# Mutations in an antibody Fv against a RelE/ParE family toxin

The target is a type II toxin-antitoxin system RelE/ParE family toxin from the Chryseobacterium group.

Target sequence: MFKIRWMPEAEQEYYSTLEYWIEHNKSTEYSLKIMQEVERFEEILISNPHLGKTTNTELSVLKITMLNQFYIYYKVTQRTINIIAFKSTHEDHHKHGLGI

Starting Fv, numbered sequentially along each chain: VH: EVQLVESGGGLVQPGGSLRLSCAASGFTYRIVLMNWVRQAPGKGLEWVGEILLLTSSSTTHYAESVKGRFTISRDDSKNSLYLQMNSLKTEDTAVYYCARFVLLRRRSDRDGEPDDPWGQGTTVTVSS VL: DIVMTQTPLSLSVTPGQPASISCKSSQSFSNSFAIRFINWVLQKPGQSPQRLIYEVSNRASGVPDRFSGSGSGTDFTLKISRVEAEDVGVYYCMQHLGRLTFGQGTKLEIK

The predicted pose of the binder on its target:
């Protein structure tokens, strides 16, 4: 059975995203929806680890688009799905170093 | 372990003010919902207000019955929350509890029982 | 706000007999994520509230196995298979997916 592991940077990006939307909306509602969708994709990835689109063949990085607003970047190693980044689709692409 | 300890209750006349404290050890790094809940004598539990603790900010919401009179604040240096109660009314007489809920627990973090205790409560009596 | 409605509001039970408390929510908790925000709380006489059941069906530490929780959607149930004298108190269902709300409470007494 595959396991999900969040790398520290991805974990920080995820929680920062949840905090941003709580602050922006003055409500937890959208952040809870983000969290629900992330958990749904974790379940899907456990069953189908290579579902994502390859974004860096050399580093074996895969990408999933979530809610048409977020990217989840991950790598599959043995029996572990490593979440390496969580980014907004509206993020400044000049800061996007995920040629990984 | 997380412990919640309320203090600051007492007897106050209508129109007076009182500040309750909730000492909490776990309020520092994740999105945490802290609540003030009260219980009037012989009555059920009633939500008073919440503070959503974010890394560098917070947001508060209040029950309609206390909005404009009560204010929840945090003091990170003391790991404490405060409930400032102004313009107190006799219907504010209750035991006041603080309660924590960690809202944003990833699946990987949620093994085992959440450490979200209730405090012992502090009694506020508003009487002329 | 999500309204939680408990029935019955009062129970009088002979020791050793089962008890069942219903909680209905005004909003559906139909998926495995949303139901994690449903808890049951017991307030024994003269004490503060204490967590009894978390995430619909998980017993809190120290809670006897005669307590069980179940449900989904809008319908949640707390059951006590054999009521004992120490079970007296007021039972609240609650949710914290939205603003924290409680049922009205169910007072359990020994007959």
């Amino acid at each position: 059975m595959f396991k999900i592991r969040w790398m520290p940077e991805a974990e920080q990006e995820y929680y920062s995203t949840l905090e941003y939307w709580i602050e922006h909306n003055k409500s937890t509602e959208y952040s809870l929806k983000i969290m629900q969708e992330v958990e749904r994709f974790e379940e899907i990835l456990i069953s189908n680890p290579h579902l994502g689109k390859t974004t860096n063949t050399e580093l074996s990085v895969l990408k999933i688009t979530m809610l048409n607003q977020f990217y989840i970047y991950y790598k599959v190693t043995q029996r572990t799905i490593n979440i390496i980044a969580f980014k907004s689709t509206h993020e400044d692409h000049h800061k996007h170093g995920l040629g990984i | 372990e997380v412990q919640l300890v309320e203090s600051g209750g007492g007897l106050v006349q209508p129109g007076g003010s009182l500040r309750l404290s909730c000492a909490a050890s776990g309020f520092t790094y994740r999105i945490v919902l802290m609540n003030w809940v009260r219980q009037a004598p012989g009555k059920g539990l009633e939500w008073v207000g919440e503070i959503l603790l974010l890394t560098s900010s917070s947001t508060t919401h209040y029950a309609e019955s206390v909005k404009g009179r009560f204010t929840i604040s945090r003091d990170d240096s003391k790991n404490s929350l405060y409930l400032q109660m102004n313009s107190l009314k006799t219907e504010d007489t209750a035991v006041y509890y603080c309660a924590r809920f960690v809202l944003l627990r990833r699946r990987s973090d949620r093994d085992g029982e959440p450490d979200d205790p209730w405090g012992q409560g502090t009694t506020v009596t508003v009487s002329s | 706000d999500i309204v939680m409605t408990q029935t019955p509001l009062s129970l009088s039970v002979t020791p050793g007999q089962p008890a069942s408390i219903s909680c209905k929510s005004s909003q559906s908790f139909s998926n495995s994520f949303a139901i994690r925000f449903i808890n049951w709380v017991l307030q024994k006489p003269g004490q503060s509230p204490q967590r009894l059941i978390y995430e619909v069906s998980n017993r809190a530490s120290g809670v006897p196995d005669r307590f069980s929780g179940s449900g989904s959607g809008t319908d949640f149930t707390l059951k006590i298979s054999r009521v004992e004298a120490e079970d007296v108190g007021v039972y609240y269902c609650m949710q914290h997916l939205g603003r924290l709300t409680f049922g009205q409470g169910t007072k359990l007494e020994i007959k």

Every structure here is a computed model, and every binding outcome is a prediction drawn from those models, not a measurement.

## VH Ile31Met, VL Phe33Ser and VL Arg36Leu

VH Ile31 rests on target Leu18, Glu19 and Ile22. VL Phe33 covers target Leu32, Met35, Gln36 and Glu39, and VL Arg36 forms a salt bridge with that glutamate. Are these mutations likely to reinforce the interaction?

No, they likely undermine it. VH Met31 trades target Ile22 for Tyr15, VL Ser33 hydrogen-bonds to target Gln36 but covers less surface, and VL Leu36 only grazes target Leu32. Lost aromatic packing and charge pairing are plausible causes.

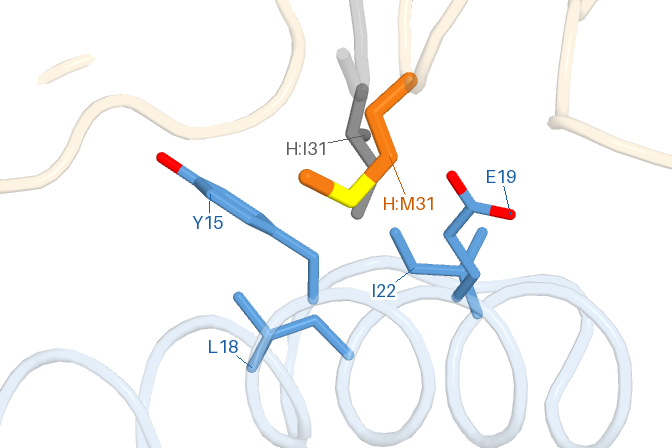
VH Ile31Met beside target Tyr15, Leu18, Glu19 and Ile22, with the old side chain gray, the new one orange and target residues blue. The close-ups each come from a single predicted structure, whose polar contacts are dashed; a bond that most other predictions lack is treated as absent in the text.

## VH Arg106Met and VH Asp109Arg

In CDR-H3, VH Arg106 lies against target Trp6, Glu11 and Tyr14, with a salt bridge to Glu11 and a hydrogen bond to Tyr15. VH Asp109 has no stable contact. Before anyone orders this variant, does it hurt binding?

No, the prediction is essentially neutral. VH Met106 touches target Glu11 and Tyr15, with a backbone hydrogen bond to the latter, while VH Arg109 stays unengaged. The salt bridge appears replaceable, but the starting design remains the current lead.

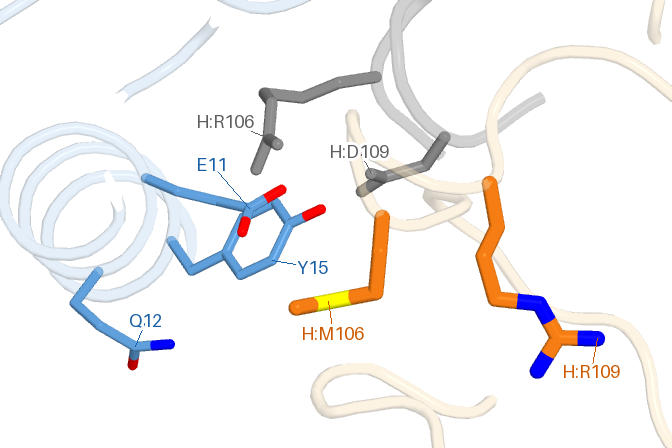
VH Arg106Met and Asp109Arg near target Glu11, Gln12 and Tyr15, with the old binder overlaid on the new pose.

## VH Ile31Pro, VH Arg105Glu and VL Phe33Trp

VH Ile31 sits on the target helix around Glu19, and VL Phe33 on the one around Met35. VH Arg105 brushes target Met35 and Glu39. Briefly, what happens to binding?

Little change is predicted, and nothing is kept. VH Pro31 retains only target Glu19, VL Trp33 only target Leu32 and Gln36, and VH Glu105 remains peripheral. The contacts do not explain why the reduced packing is tolerated.

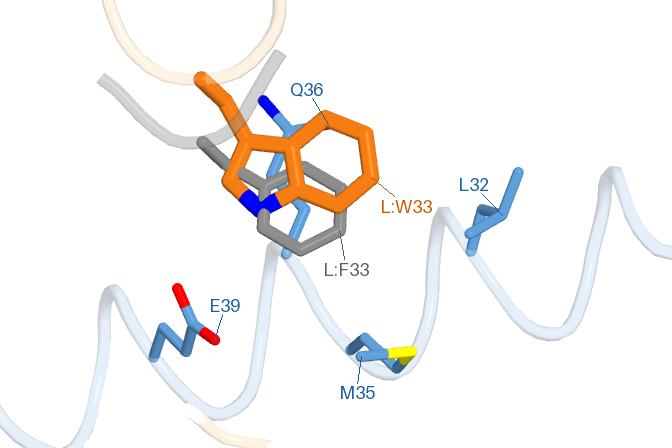
VL Phe33Trp with target Leu32, Met35, Gln36 and Glu39.

## VH Ile31Val, VH Leu54Phe and VL Phe33Tyr

VH Leu54, in CDR-H2, lies across target Glu19, Ile22 and Glu23, sharing the first two with VH Ile31. VL Phe33 covers the patch around target Met35. Do these mutations make a weaker binder?

Yes, it is predicted to be weaker. The complex cannot be modelled reliably, so the new contacts are unknown. Crowding by the larger side chains is only a possibility.

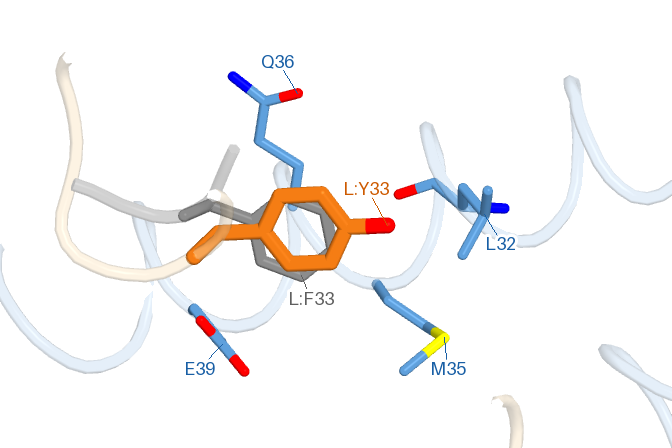
VL Phe33Tyr with target Leu32, Met35, Gln36 and Glu39.

## VH Leu54Tyr and VL Arg36Val

VH Leu54 meets target Glu19, Ile22 and Glu23, while VL Arg36, in CDR-L1, pairs with target Glu39. Would this count as affinity maturation?

No, predicted affinity erodes sharply. No trustworthy pose emerges, so any explanation is tentative: valine cannot form the salt bridge, and tyrosine may fit poorly in leucine's place.

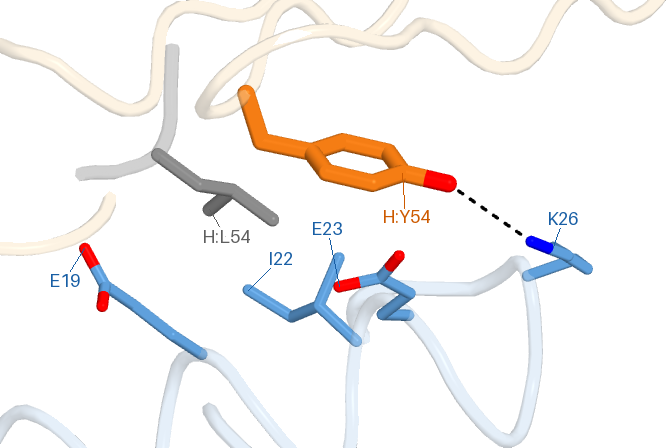
VH Leu54Tyr with target Glu19, Ile22, Glu23 and Lys26.

## VH Leu104Val and VH Arg106Leu

VH Leu104 touches target Leu18 and Met35 and makes a backbone hydrogen bond to Tyr15. VH Arg106 engages target Trp6, Glu11, Tyr14 and Tyr15. Is this CDR-H3 pair likely to reinforce the interaction?

Yes, it is predicted to, and the variant becomes the current lead. VH Val104 nestles against target Tyr15, Leu18 and Met35, and VH Leu106 against target Trp6, Glu11 and Tyr14. VH Arg107 now reaches target Ile4 and Glu42. This largely aromatic patch may suit compact nonpolar side chains well enough to offset the lost polar bonds.

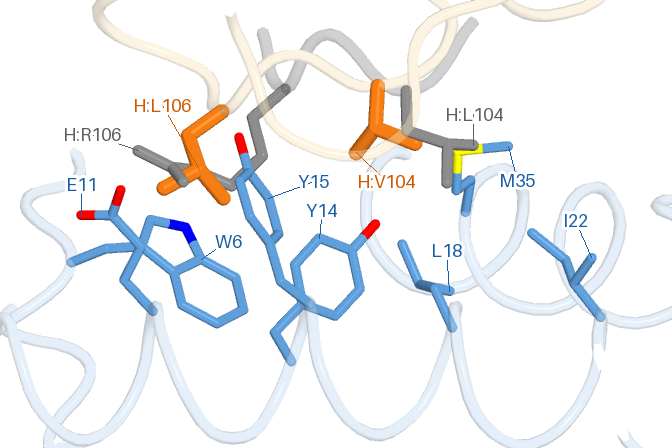
VH Arg106Leu and Leu104Val among target Trp6, Glu11, Tyr14, Tyr15, Leu18 and Met35.

## VH Ser57Arg and VH Arg105Tyr

VH Ser57, in CDR-H2, hydrogen-bonds to target Glu23, and VH Arg105 skims target Tyr15. Before this pair goes on an order sheet, does it hurt binding?

Yes, predicted binding suffers badly. VH Arg57 loses the hydrogen bond and brings a positive charge near target Lys26, suggesting repulsion. VH Tyr105 stays marginal, and VH Arg110 loses its packing against target Glu39.

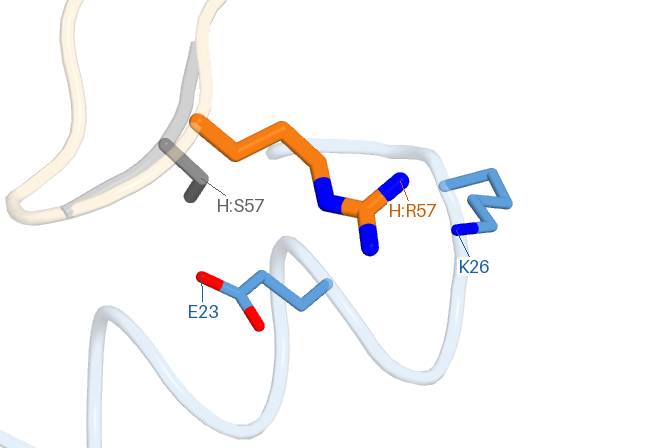
VH Ser57Arg with target Glu23 and Lys26.

## VH Leu54Tyr and VL Leu97Ile

VH Leu54 spans target Glu19, Ile22 and Glu23, while VL Leu97, in CDR-L3, just reaches target Leu32. In short, what is the effect on binding?

The pair is predicted to impair it. VH Tyr54 keeps those neighbors and adds a hydrogen bond to target Glu23, and VL Ile97 remains marginal. The contacts do not explain the loss, although every variant so far with a ring at VH 54 fares poorly.

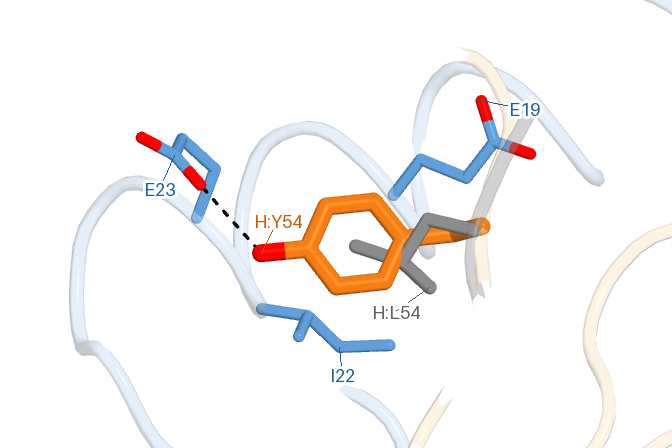
VH Leu54Tyr with target Glu19, Ile22 and Glu23.

## VH Val104Ala and VL Asn31Asp

VH Val104 contacts target Tyr15, Leu18 and Met35, and VL Asn31 lightly touches target Gln36. Do these mutations weaken the binder?

No, predicted binding is about unchanged, and the current lead stays. VH Ala104 gives up target Leu18, but VL Asp31 hydrogen-bonds to target Gln36 and VH Leu106 gains a backbone hydrogen bond to target Tyr15. The gains may balance the loss.

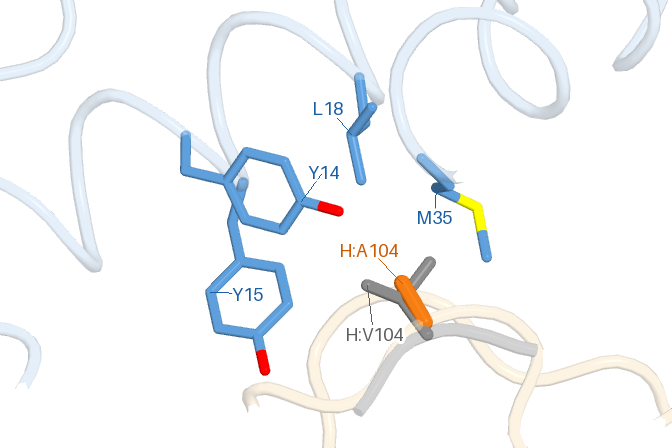
VH Val104Ala with target Tyr14, Tyr15, Leu18 and Met35.

## VH Ile31Leu and VH Gly112Gln

In the current lead, VH Ile31 of CDR-H1 touches target Leu18 and Glu19, while VH Gly112 of CDR-H3 has no lasting contact. Would this be an affinity-maturing change?

Yes, computed affinity improves, and both mutations carry forward. VH Leu31 adds target Tyr15, VH Leu103 gains target Met35, and VH Val104 gains target Tyr14. Leucine's branching may fit the helix better, though VH Gln112, still unengaged, could help by shaping its loop.

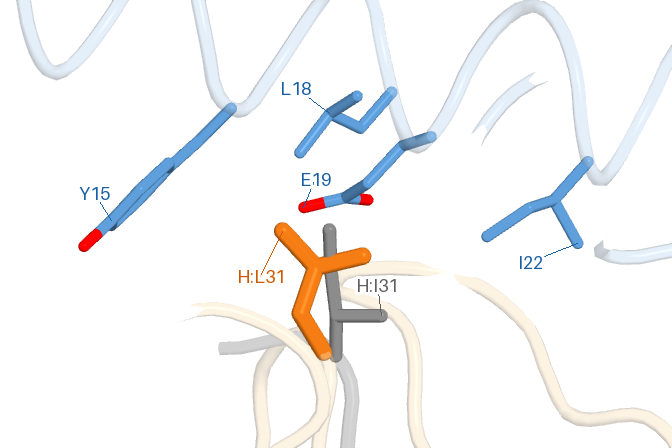
VH Ile31Leu with target Tyr15, Leu18, Glu19 and Ile22.

## VH Leu31Arg and VH Arg110Asn

VH Leu31 rests on target Tyr15, Leu18 and Glu19, and VH Arg110 forms salt bridges with target Glu39 and Glu42. Is the interaction likely to be reinforced?

No, it is likely to be severely undermined. VH Arg31 holds only target Tyr15, by packing and a hydrogen bond, and VH Asn110 disengages. VH Arg30 also loses contacts, while VH Leu54 and Thr55 find new ones. Lost nonpolar packing and salt bridges probably unsettle the pose.

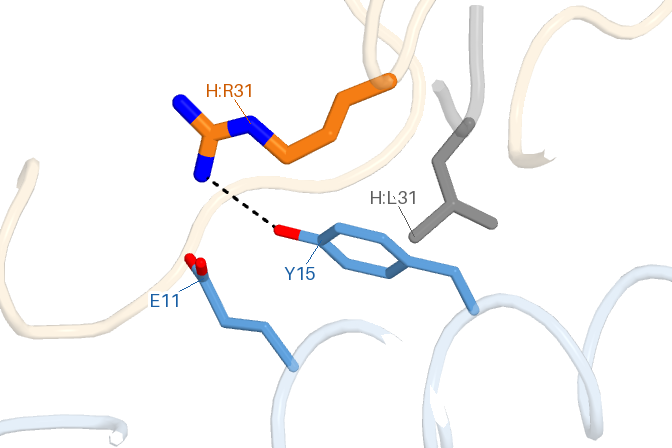
VH Leu31Arg near target Glu11 and Tyr15, with the old binder overlaid on the new pose.

## VH Leu31Phe, VH Leu54Tyr and VH Val104Tyr

VH Leu31 and Leu54 line the target helix from Tyr15 to Glu23, and VH Val104 meets target Tyr14, Tyr15, Leu18 and Met35. Do aromatic replacements make a weaker binder?

Yes, weaker binding is expected. VH Phe31 adds target Ile22, and VH Tyr54 and Tyr104 hydrogen-bond to target Glu23 and Tyr14, respectively. However, VH Arg30 and Thr55 lose hydrogen bonds, and VH Leu103 leaves target Met35. The rings may displace their neighbors.

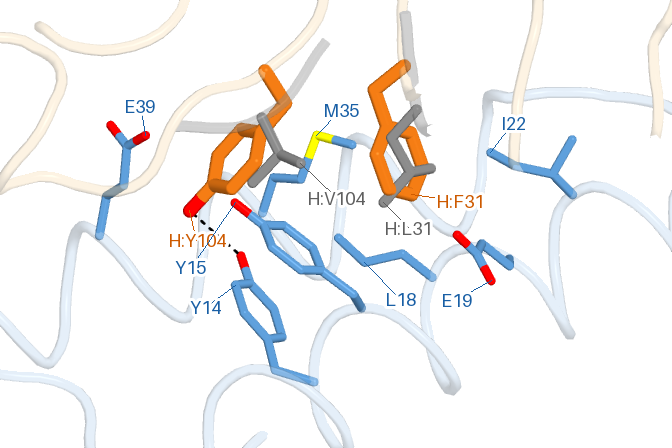
VH Val104Tyr and Leu31Phe among target Tyr14, Tyr15, Leu18, Glu19, Ile22 and Met35.

## VH Arg30Tyr and VL Leu97Ile

VH Arg30 hydrogen-bonds to target Gln12 and Ser16, leans on Tyr15 and forms a salt bridge with Glu19. VL Leu97 grazes target Leu32. Before ordering, should we expect harm to binding?

Yes, modelled binding suffers. VH Tyr30 keeps only target Tyr15, while VL Ile97 settles against target Leu32. Losing arginine's polar network is the likelier cause, though the two mutations are not tested apart.

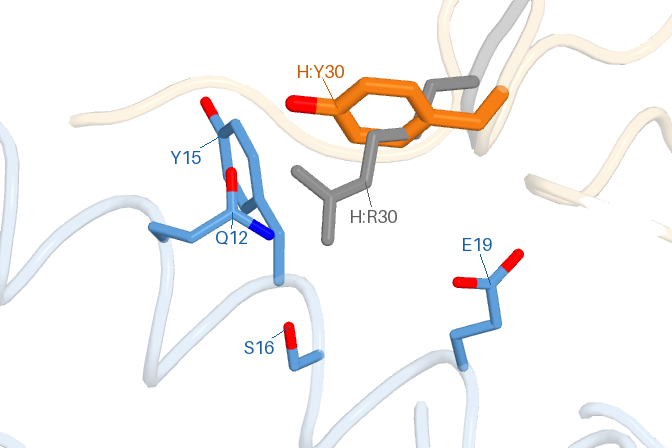
VH Arg30Tyr with target Gln12, Tyr15, Ser16 and Glu19.

## VH Leu52Ile, VH Thr59Val and VH Leu106Val

In CDR-H2, VH Leu52 touches target Ile22 and VH Thr59 has no steady partner. VH Leu106 lies against target Trp6, Glu11, Tyr14 and Tyr15. Briefly, how does binding respond?

It is predicted to improve, making this the current lead. VH Ile52 keeps target Ile22, and VH Val59 reaches target Ile22 and Lys26. VH Val106 retains its neighbors and adds a backbone hydrogen bond to target Tyr15.

Elsewhere, VH His61 hydrogen-bonds to the backbone of target Lys26, and VL Phe37 meets target Leu32. Together these gains plausibly outweigh VH Asp109 approaching the like-charged target Glu11.

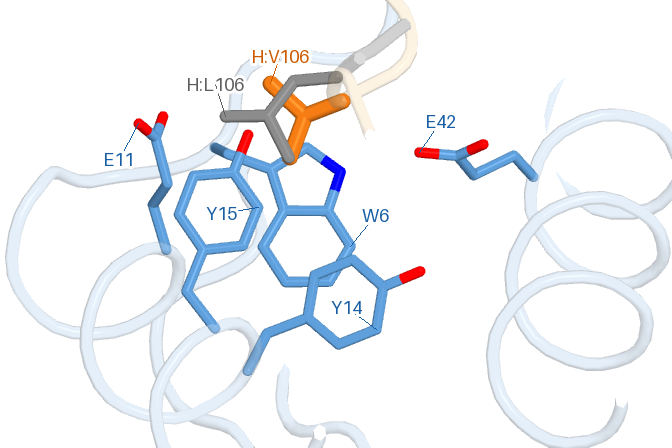
VH Leu106Val with target Trp6, Glu11, Tyr14, Tyr15 and Glu42.

## VH Thr55Glu and VL Ile35Phe

VH Thr55 makes side-chain and backbone hydrogen bonds to target Glu19, while VL Ile35 has no consistent contact. Are these mutations likely to strengthen the interaction?

No, they likely leave it as is, and neither is kept. VH Glu55 preserves the backbone bond but puts a negative charge beside target Glu19. VL Phe35 stays unengaged, and VH Arg107 loses a backbone hydrogen bond to target Glu42. Why this costs so little is unclear from the contacts.

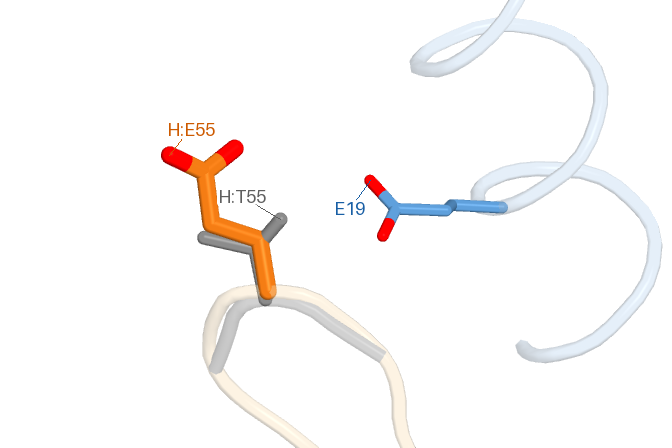
VH Thr55Glu with target Glu19.

## VH Leu54Asn, VH Leu103Glu and VL Arg36His

VH Leu54 covers target Glu19, Ile22 and Glu23, VH Leu103 touches target Met35, and VL Arg36 pairs with target Glu39. Is this variant a weaker binder?

Yes, it is predicted to be far weaker. VH Asn54 and Glu103 lose steady contact, VL His36 replaces the salt bridge with a hydrogen bond, and VH Arg30 and Thr55 lose hydrogen bonds. Removing nonpolar packing from both target helices, along with a charge pair, probably loosens the interface.

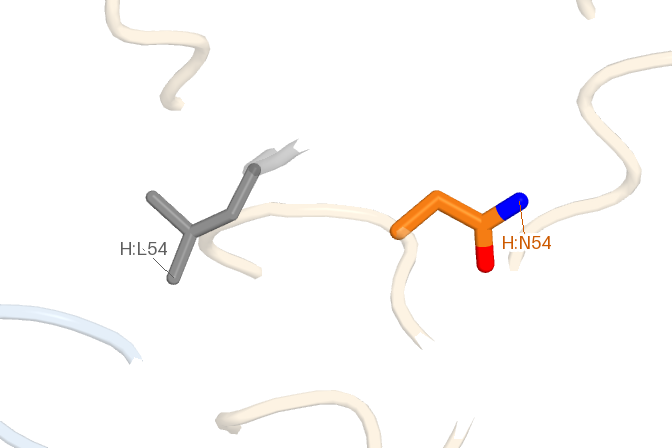
VH Leu54Asn, with the old binder overlaid on the new pose and no target residue near enough to draw.

## What this target wants from a binder

The best design carries VH Ile31Leu, Leu52Ile, Thr59Val, Leu104Val, Arg106Val and Gly112Gln, with VL unchanged. It is predicted to bind far better than the start, through a confidently modelled interface.

Final Fv: VH: EVQLVESGGGLVQPGGSLRLSCAASGFTYRLVLMNWVRQAPGKGLEWVGEIILLTSSSVTHYAESVKGRFTISRDDSKNSLYLQMNSLKTEDTAVYYCARFVLVRVRSDRDQEPDDPWGQGTTVTVSS VL: DIVMTQTPLSLSVTPGQPASISCKSSQSFSNSFAIRFINWVLQKPGQSPQRLIYEVSNRASGVPDRFSGSGSGTDFTLKISRVEAEDVGVYYCMQHLGRLTFGQGTKLEIK

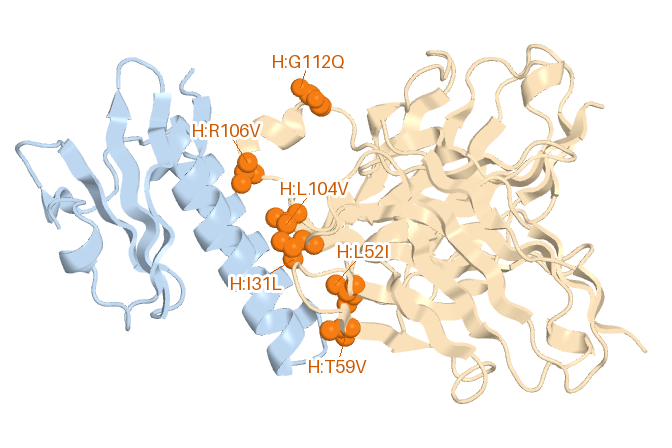
The final complex, with the target pale blue, the binder pale orange and side chains that differ from the start as orange spheres.

Because every variant combines mutations, preferences at single positions are inferences. The predictions favor aliphatic side chains along the target surface formed by Trp6, Tyr14, Tyr15, Leu18, Ile22 and Met35: leucine at VH 31, 54 and 103, isoleucine at VH 52, and valine at VH 59, 104 and 106. VL Phe33 and Phe37 add aromatic cover around target Leu32.

Around that core, they favor arginines facing target glutamates: VH Arg30 with Glu19, VH Arg107 with Glu43, VH Arg110 with Glu39 and Glu42, and VL Arg36 with Glu39. Small hydroxyl side chains at VH 55 and 57 suit target Glu19 and Glu23, though VH 55 appears tolerant.

The predictions argue against rings at VH 54, polar replacements for the leucines at VH 31, 54 and 103, positive charge beside target Lys26, and removing the arginines at VH 30, VH 110 or VL 36. They favor preserving the surrounding fit over adding a hydrogen bond with a bulkier side chain.